Interviewer: Let's open on the starting design. The target is a UPF0033 domain-containing protein from Rhodospirillales, possibly one domain of a longer sequence. The binder is an antibody Fv with a heavy chain, HC, and a light chain, LC, both numbered sequentially from their first residue.
Target: MTEQNNYSLDITADVCPMTFVRAKLLIEKMSPGQLAEIRLKGMEPLINVPRSLAELGHEIVSIQAEDGAATDGPHRLVVRKK
Starting binder: VH: QVQLQQSGPGLVKPSGTLSLTCAVSGASISDGGDSSWVRQSPGRGLEWIGGIDSSGNIHYSPSLKSRVTMSVDQPKNQFSLHLTSVTAADTAVYYCARLGSNGEYWGQGTLVTVSS VL: DIQLTQSPSSLSVSVGDRVTITCRASQAIGALLAWYQQKPGKAPKLLLYAASVLASGVPSRFSGSGSGTDFTLTISSLQPEDFATYYCQHLGSISFFGGGTKVEIK

The predicted pose of the binder on its target:
Amino acid sequence: MTEQNNYSLDITADVCPMTFVRAKLLIEKMSPGQLAEIRLKGMEPLINVPRSLAELGHEIVSIQAEDGAATDGPHRLVVRKK
Amino acid sequence: QVQLQQSGPGLVKPSGTLSLTCAVSGASISDGGDSSWVRQSPGRGLEWIGGIDSSGNIHYSPSLKSRVTMSVDQPKNQFSLHLTSVTAADTAVYYCARLGSNGEYWGQGTLVTVSS
Amino acid sequence: DIQLTQSPSSLSVSVGDRVTITCRASQAIGALLAWYQQKPGKAPKLLLYAASVLASGVPSRFSGSGSGTDFTLTISSLQPEDFATYYCQHLGSISFFGGGTKVEIK
């Protein structure tokens, strides 16, 4: 069964608070159980965005560096709306 | 360059109130980073006391919640810790810390001794 | 409340050894975990956050893995400056530290 992942967002160019604001607005469009993939980088967004989404009750499925990226490069956050 | 400077008394009498302030320079405490207080009893591990998240919400360790308050003074770019009804068990080195805005920063640490 | 259990509580190791430290959360915390190094008389120093993301200036011999409840800090080849105590921390809105793992010279 192919999962329809219509929800993706790149916030690698954003700074606080827009990183979380954009992530929250994306998730608000979703239905419970749907997945979103958020591309982000930097210490503040990698801590703040997943924690803020978890505080809202959503599931943080994974955070992984992109293949071939430097350690300070982009990461992919997968979150499930609950 | 971001720096965290702690101030406050290092000696507190039993049943008194421990009060510490963390002054932040080189960055705004409103820049989306976490602000927290952590303590470490002599020869023991780290204990999180409480923190202020990027949205400004304050959360406390469940074990200390009944005795702890934290506050923010945005004009002075400072955040503070108050722990009431102290006993010898509260003797520790207290640190303020910030994570996430431009990196990780810790205050210099304050040994607070609870003694008559 | 989330509890973090670190294992082992201490290690005796030699320079050049591969070191593995584990942190287990009492319930799933996703990737909301940080690792710290602390030397006597000093504030802790962040090594990793988001379970596996290396903090700026931290040598690449440090790595982290895990998601959910089981997390690992690995030092691929221990150096003399790596003898220290290591802590995991849950980076939730309410936070907790693990009990620490002291890495000492054999």
How does it sit?

Designer: Over a patch centred on target residues 42 to 55, with strand residues I60, V61, I63 and H75 alongside. HC D34 forms a salt bridge with target R51, and HC S54 hydrogen-bonds target N48. The light chain is greasier: LC L46 and Y49 pack on target M43, LC L91 on I47, LC L32 on P50 and R51, LC A31 on I63, and LC V53 on H75. LC S93 hydrogen-bonds target E55. Structures and binding verdicts here are all computed estimates of interface quality; no experiment stands behind them.

Interviewer: That design is our first reference. Take LC L91G, in CDR-L3. Is this swap likely to strengthen binding?

Designer: No, it probably weakens it. L91 packs on target I47, while G91 has no dependable contact. The likely reason is the loss of a nonpolar side chain against a nonpolar neighbour. The reference stays.

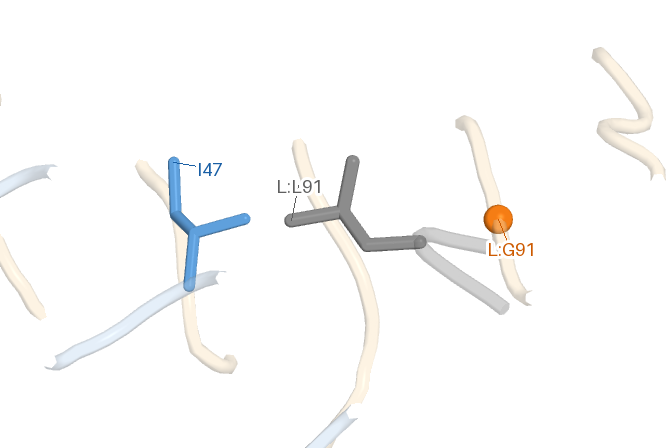
LC L91G beside target I47, with the old side chain in gray, the new one in orange and the target in blue. The close-ups each come from a single predicted structure, whose polar contacts are dashed; some don't hold up in repeat predictions, and the text doesn't count them.

Interviewer: Two positions along the same loop is LC S93D. Keep, cut, or indifferent?

Designer: Cut; predicted binding worsens. S93 hydrogen-bonds target E55, whereas D93 puts a negative charge close to that negative residue. Repulsion is the probable cause. HC L99 gains packing on target I47, but the prediction still falls.

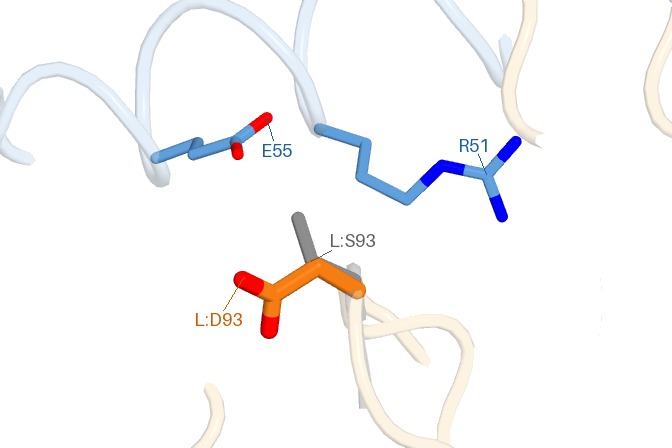
LC S93D, with target R51 and E55 drawn.

Interviewer: Over to CDR-H3 and HC S101G. Does this swap weaken or strengthen the predicted grip on the target?

Designer: Strengthens it. The contacts at the site hardly explain why: S101 only grazes target E44, and G101 only grazes M43 and E44. Nearby, HC L99 now packs on target I47, while LC L91 lets go of it. Perhaps the smaller residue lets the loop settle differently. HC S101G joins the reference.

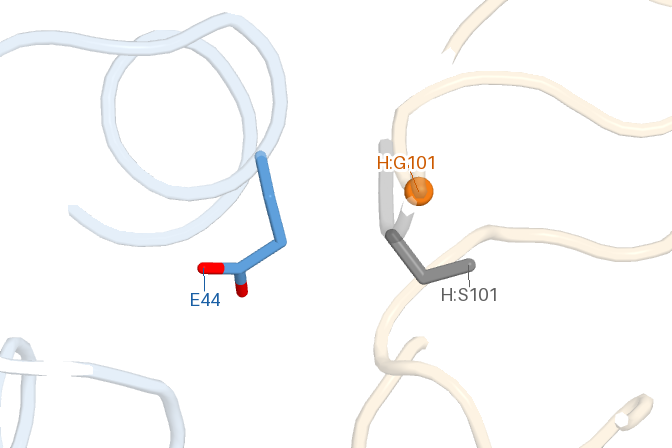
HC S101G, with target E44 drawn.

Interviewer: On that updated reference, a triple mutant: HC D34N in CDR-H1 plus S54P and H59Y in CDR-H2. Does it compromise recognition of the target?

Designer: No, predicted recognition improves. D34's salt bridge with target R51 gives way to hydrogen bonds from N34 to both N48 and R51. P54 packs on target N48, which S54 only brushed, and Y59 lightly touches E55, where H59 had no steady contact. A neutral amide may suit this pair of polar partners better than an acid, but the swaps came together, so none can claim the gain. All three are carried forward.

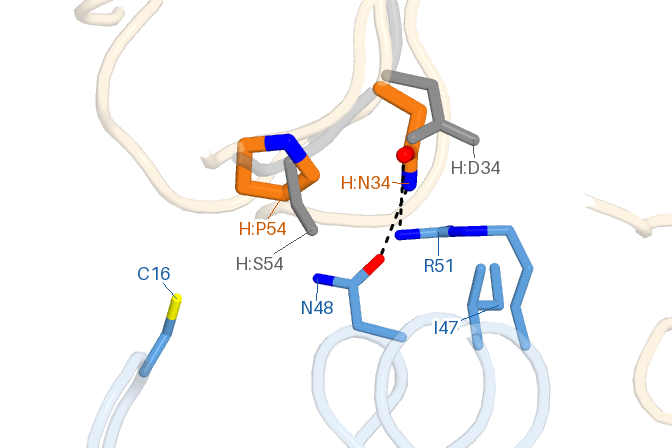
HC D34N and S54P, with target C16, I47, N48 and R51 drawn.

Interviewer: Next, HC P54D in CDR-H2, plus LC G30Q in CDR-L1 and LC G92S in CDR-L3. What would you expect them to do to the strength of binding?

Designer: Probably weaken it. There are gains: D54 forms a salt bridge with target R51 and packs on C16 and N48, Q30 packs on I60 and hydrogen-bonds its backbone, and S92 hydrogen-bonds E55. But D54 also sits close to target E44, a like charge that may cost more than the bridge returns. HC N34 loses R51, HC G100 loses its backbone pairing with E44, and LC A31 leaves I63. The blame can't be divided among the three, and the reference stands.

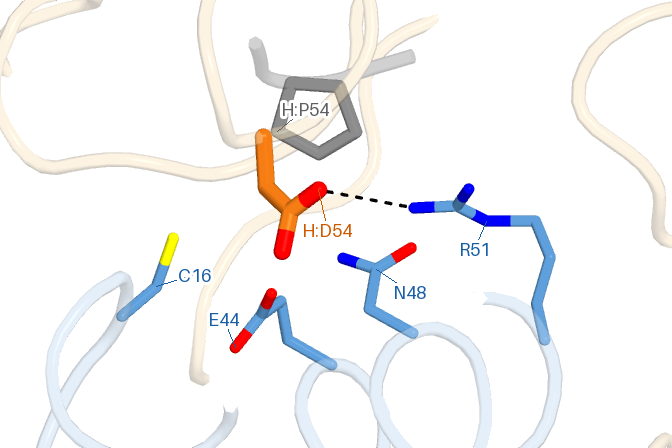
HC P54D, with target C16, E44, N48 and R51 drawn.

Interviewer: Now compare the LC Y49V + L91Y + G92A mutant with the reference. Position 49 is framework; the others are in CDR-L3. Which is predicted to bind more tightly?

Designer: The reference, by a wide margin. Y49 packs on target M43, L46 and I47; the smaller V49 keeps M43 and I47 but loses L46. Y91 does pack on target I47 and R51, and A92 merely grazes R51 and E55. Elsewhere, HC G32's backbone bond to N48, HC G100's pairing with E44 and LC A31's packing on I63 all vanish. Less side chain at 49 may contribute, but the trio can't be untangled.

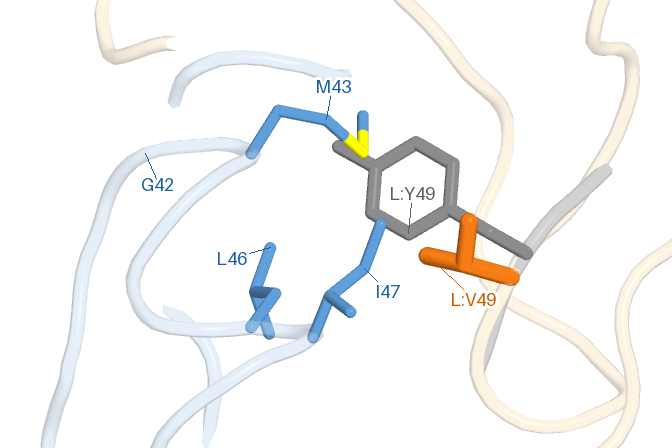
LC Y49V, with target G42, M43, L46 and I47 drawn.

Interviewer: A single swap in CDR-H3, HC G100H. Is it likely to strengthen binding?

Designer: No, it probably weakens it. G100 pairs backbone to backbone with target E44; H100 only brushes that residue. HC G101 and G33 pick up backbone bonds to E44, yet HC G32 loses N48, HC N34 loses R51, and LC S67 loses the backbone of V61. The bulk of a side chain probably disturbs a close approach.

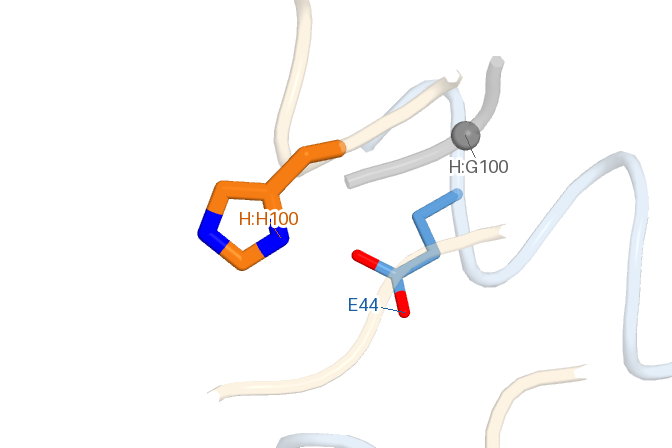
HC G100H beside target E44, with the old binder laid onto the new pose.

Interviewer: HC Y59H in CDR-H2, HC G103V in CDR-H3 and LC G92N in CDR-L3, all together. Keep, cut, or indifferent?

Designer: Cut; binding is predicted to be far worse. The reference residues make only light contacts here: Y59 with target E55, G103 with M43, G92 with R51. None of the replacements holds a dependable contact. Losing such faint touches doesn't obviously explain so large a drop, and this mutant alone can't say which swap does the harm.

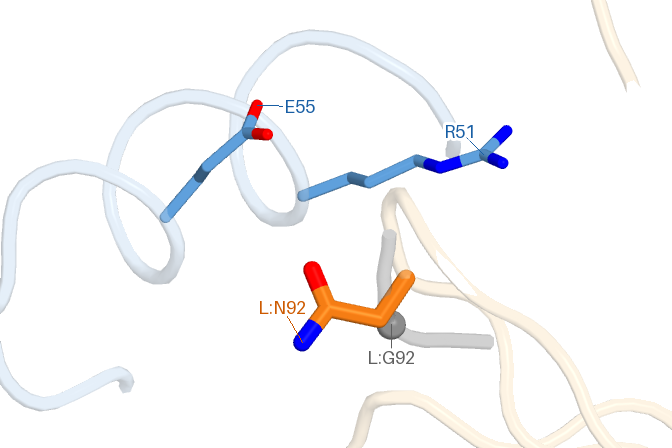
LC G92N, with target R51 and E55 drawn.

Interviewer: HC S55G, also in CDR-H2. Weaker or stronger predicted grip?

Designer: Neither; the grip is essentially unchanged. Neither S55 nor G55 makes steady contact with the target, so removing a small polar side chain probably costs nothing there. The reference is kept.

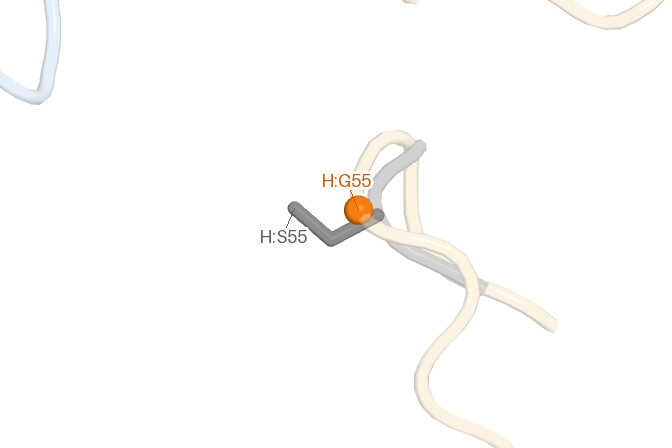
HC S55G, with no target residue close enough to be drawn.

Interviewer: Another triple: HC G101N in CDR-H3, LC G30L in CDR-L1 and LC Y49P in the framework. Does it compromise recognition?

Designer: Yes, predicted recognition is badly compromised, even though contacts appear. N101 pairs through its backbone with target M43, L30 packs on I60, and P49 packs on M43, I47 and T71. But P49 gives up target L46, HC G32 loses N48, HC N34 loses R51, and LC A50 leaves I63. Swapping an aromatic ring for a smaller proline may hurt, though the three remain confounded.

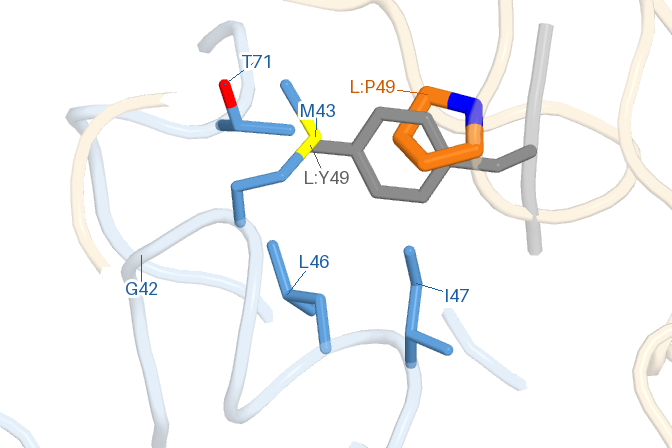
LC Y49P, with target G42, M43, L46, I47 and T71 drawn.

Interviewer: HC G103N, alone this time. What would you expect it to do to the strength of binding?

Designer: Probably weaken it greatly. Both G103 and N103 only skim target M43, so the direct contact explains little. Around it, though, the backbone pairing with E44 moves from HC G100 to G101, HC N102 bonds to the backbone of M43, and the HC G32 and N34 bonds to N48 and R51 respectively are lost. The larger side chain probably reshapes the loop.

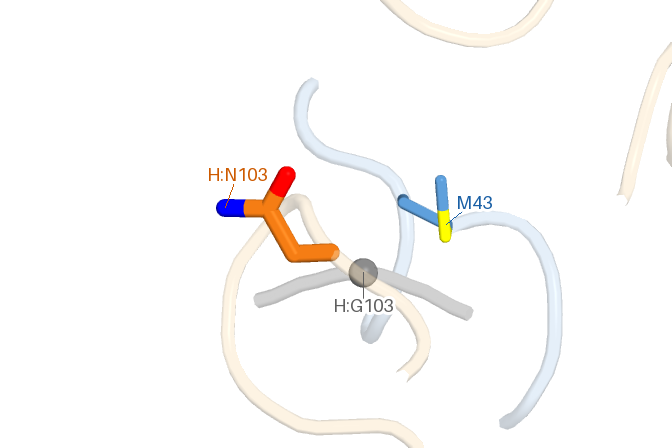
HC G103N, with target M43 drawn.

Interviewer: Compare the HC N34H + D53Y and LC G30V mutant with the reference. These sit in CDR-H1, CDR-H2 and CDR-L1. Which is predicted to bind more tightly?

Designer: The reference, by far. H34 still hydrogen-bonds target N48 and adds S52, Y53 bonds to R51 and packs around it, and V30 packs on I60, V61 and S62. HC S55, N57 and Y59 even reach E55. Yet the whole pose shifts, and HC G32, P54 and G100 lose their usual contacts. Larger side chains may force that move, but no single swap can be blamed.

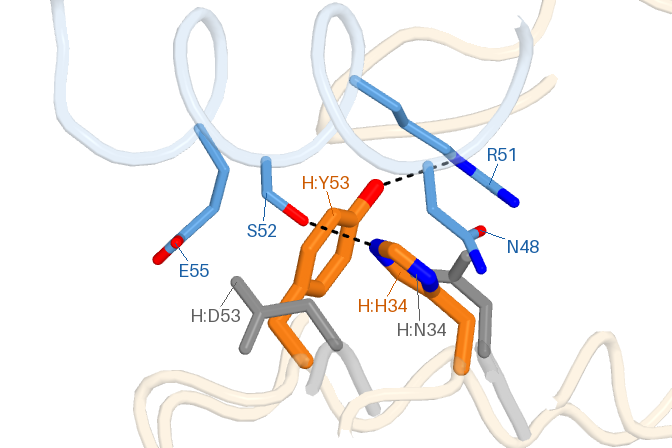
HC N34H and D53Y, with target N48, R51, S52 and E55 drawn and the old binder laid onto the new pose.

Interviewer: LC G30Y by itself, in CDR-L1. Is it likely to strengthen binding?

Designer: No, probably neutral. G30 only brushes target I60, while Y30 packs on E59 and I60. Against that, LC S67 loses its hydrogen bond to the backbone of V61. The added aromatic surface and the lost bond may roughly cancel.

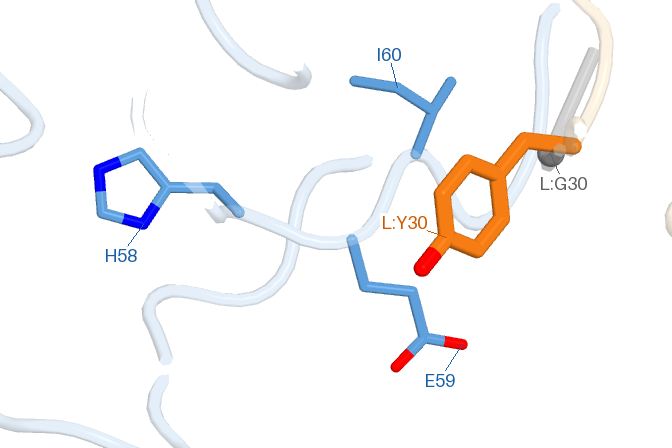
LC G30Y, with target H58, E59 and I60 drawn.

Interviewer: HC Y59W, in CDR-H2. Keep, cut, or indifferent?

Designer: Indifferent; predicted binding is flat. Y59 lightly touches target E55 and W59 packs on it. One large aromatic replaces another, so a small change is unsurprising. The reference keeps Y59.

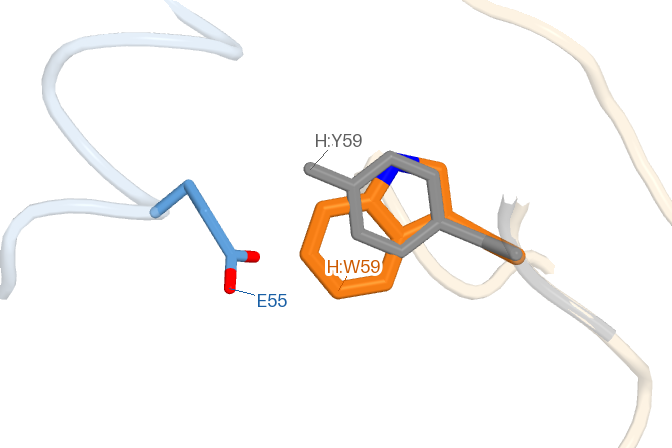
HC Y59W, with target E55 drawn.

Interviewer: HC P54S in CDR-H2, HC G103N in CDR-H3 and LC G30Y in CDR-L1, combined. Weaker or stronger predicted grip?

Designer: Much weaker. S54 packs on target C16 instead of N48, and Y30 packs on E59 and I60 as it does alone. N103 again comes with the pairing to E44 moving from HC G100 to G101, and with HC G32 and N34 losing their bonds to N48 and R51. Since G103N alone is predicted far worse and G30Y alone flat, G103N could account for the drop; P54S stays unresolved.

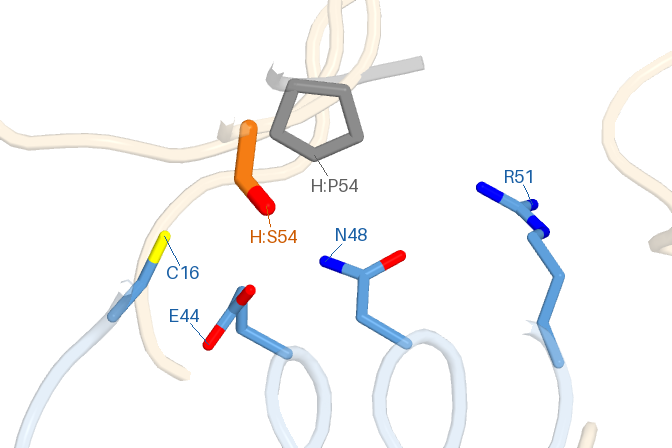
HC P54S, with target C16, E44, N48 and R51 drawn.

Interviewer: Back to CDR-H3 for HC G100M. Does it compromise recognition?

Designer: Yes, severely, by prediction. M100 has no steady target contact, where G100 pairs with E44. HC G101 takes over that pairing, but the bonds from HC G32 to N48, HC N34 to R51 and LC S67 to V61 go. As with histidine, a bulky side chain probably doesn't fit here.

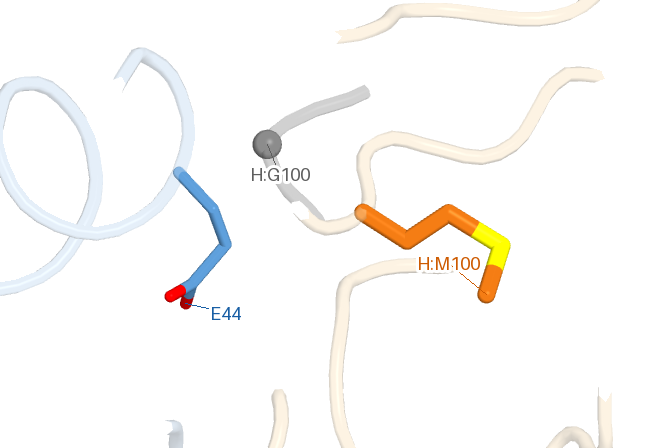
HC G100M beside target E44, with the old binder laid onto the new pose.

Interviewer: And LC A50S, in CDR-L2. What would you expect it to do to the strength of binding?

Designer: Probably nothing. S50 keeps A50's packing on target I63 and adds a hydrogen bond to the backbone of L46, while HC P54 loses its packing on N48. The two are similar in size, so the exchange is probably easily absorbed. The reference is unchanged.

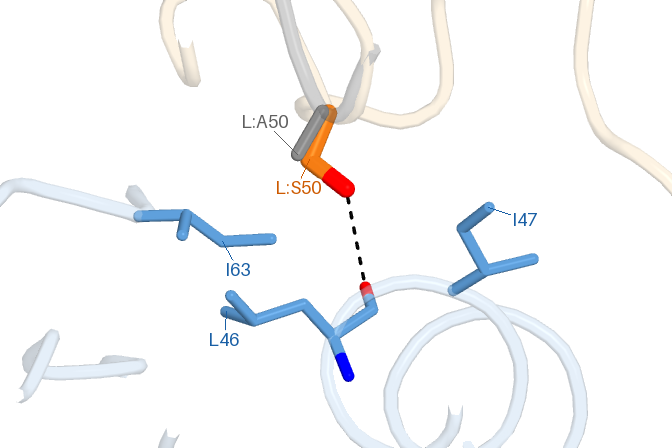
LC A50S, with target L46, I47 and I63 drawn.

Interviewer: That was the last mutant. Which design comes out on top?

Designer: The reference carrying HC S101G, D34N, S54P and H59Y, predicted to be far better than the starting design.
Final binder: VH: QVQLQQSGPGLVKPSGTLSLTCAVSGASISDGGNSSWVRQSPGRGLEWIGGIDPSGNIYYSPSLKSRVTMSVDQPKNQFSLHLTSVTAADTAVYYCARLGGNGEYWGQGTLVTVSS VL: DIQLTQSPSSLSVSVGDRVTITCRASQAIGALLAWYQQKPGKAPKLLLYAASVLASGVPSRFSGSGSGTDFTLTISSLQPEDFATYYCQHLGSISFFGGGTKVEIK

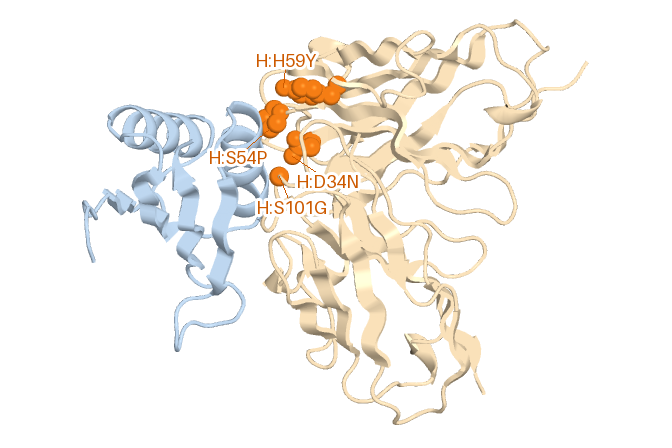
The whole final complex, target in pale blue and binder in pale orange, with the side chains that differ from the start as orange spheres.

Interviewer: So what does this target want from a binder?

Designer: In CDR-H3, the predictions favor glycine at HC 100 and 103: histidine and methionine at 100, and asparagine at 103, each lose ground alone. Glycine also beats serine at 101. Beside them, HC L99 offers a nonpolar side chain to target M43 and I47.

For target N48 and R51, the best design uses a neutral, polar N34 and a compact P54, though both arrived together with Y59, so their separate worth is unproven. At 59, tyrosine and tryptophan look equivalent.

On the light chain, keep Y49 over M43, L46 and I47; valine and proline there appear only in losing combinations, so that advice is tentative. L91 is worth more than glycine, at least in the starting design. S93 suits target E55, and an acid there should be avoided. Acid near E44 is also suspect, though that evidence is confounded. HC 55, LC 50 and, for tyrosine, LC 30 look tolerant.

Above all, extra contacts don't guarantee a better prediction: several losing mutants gain some while the heavy chain's bonds to N48, R51 and E44 come apart.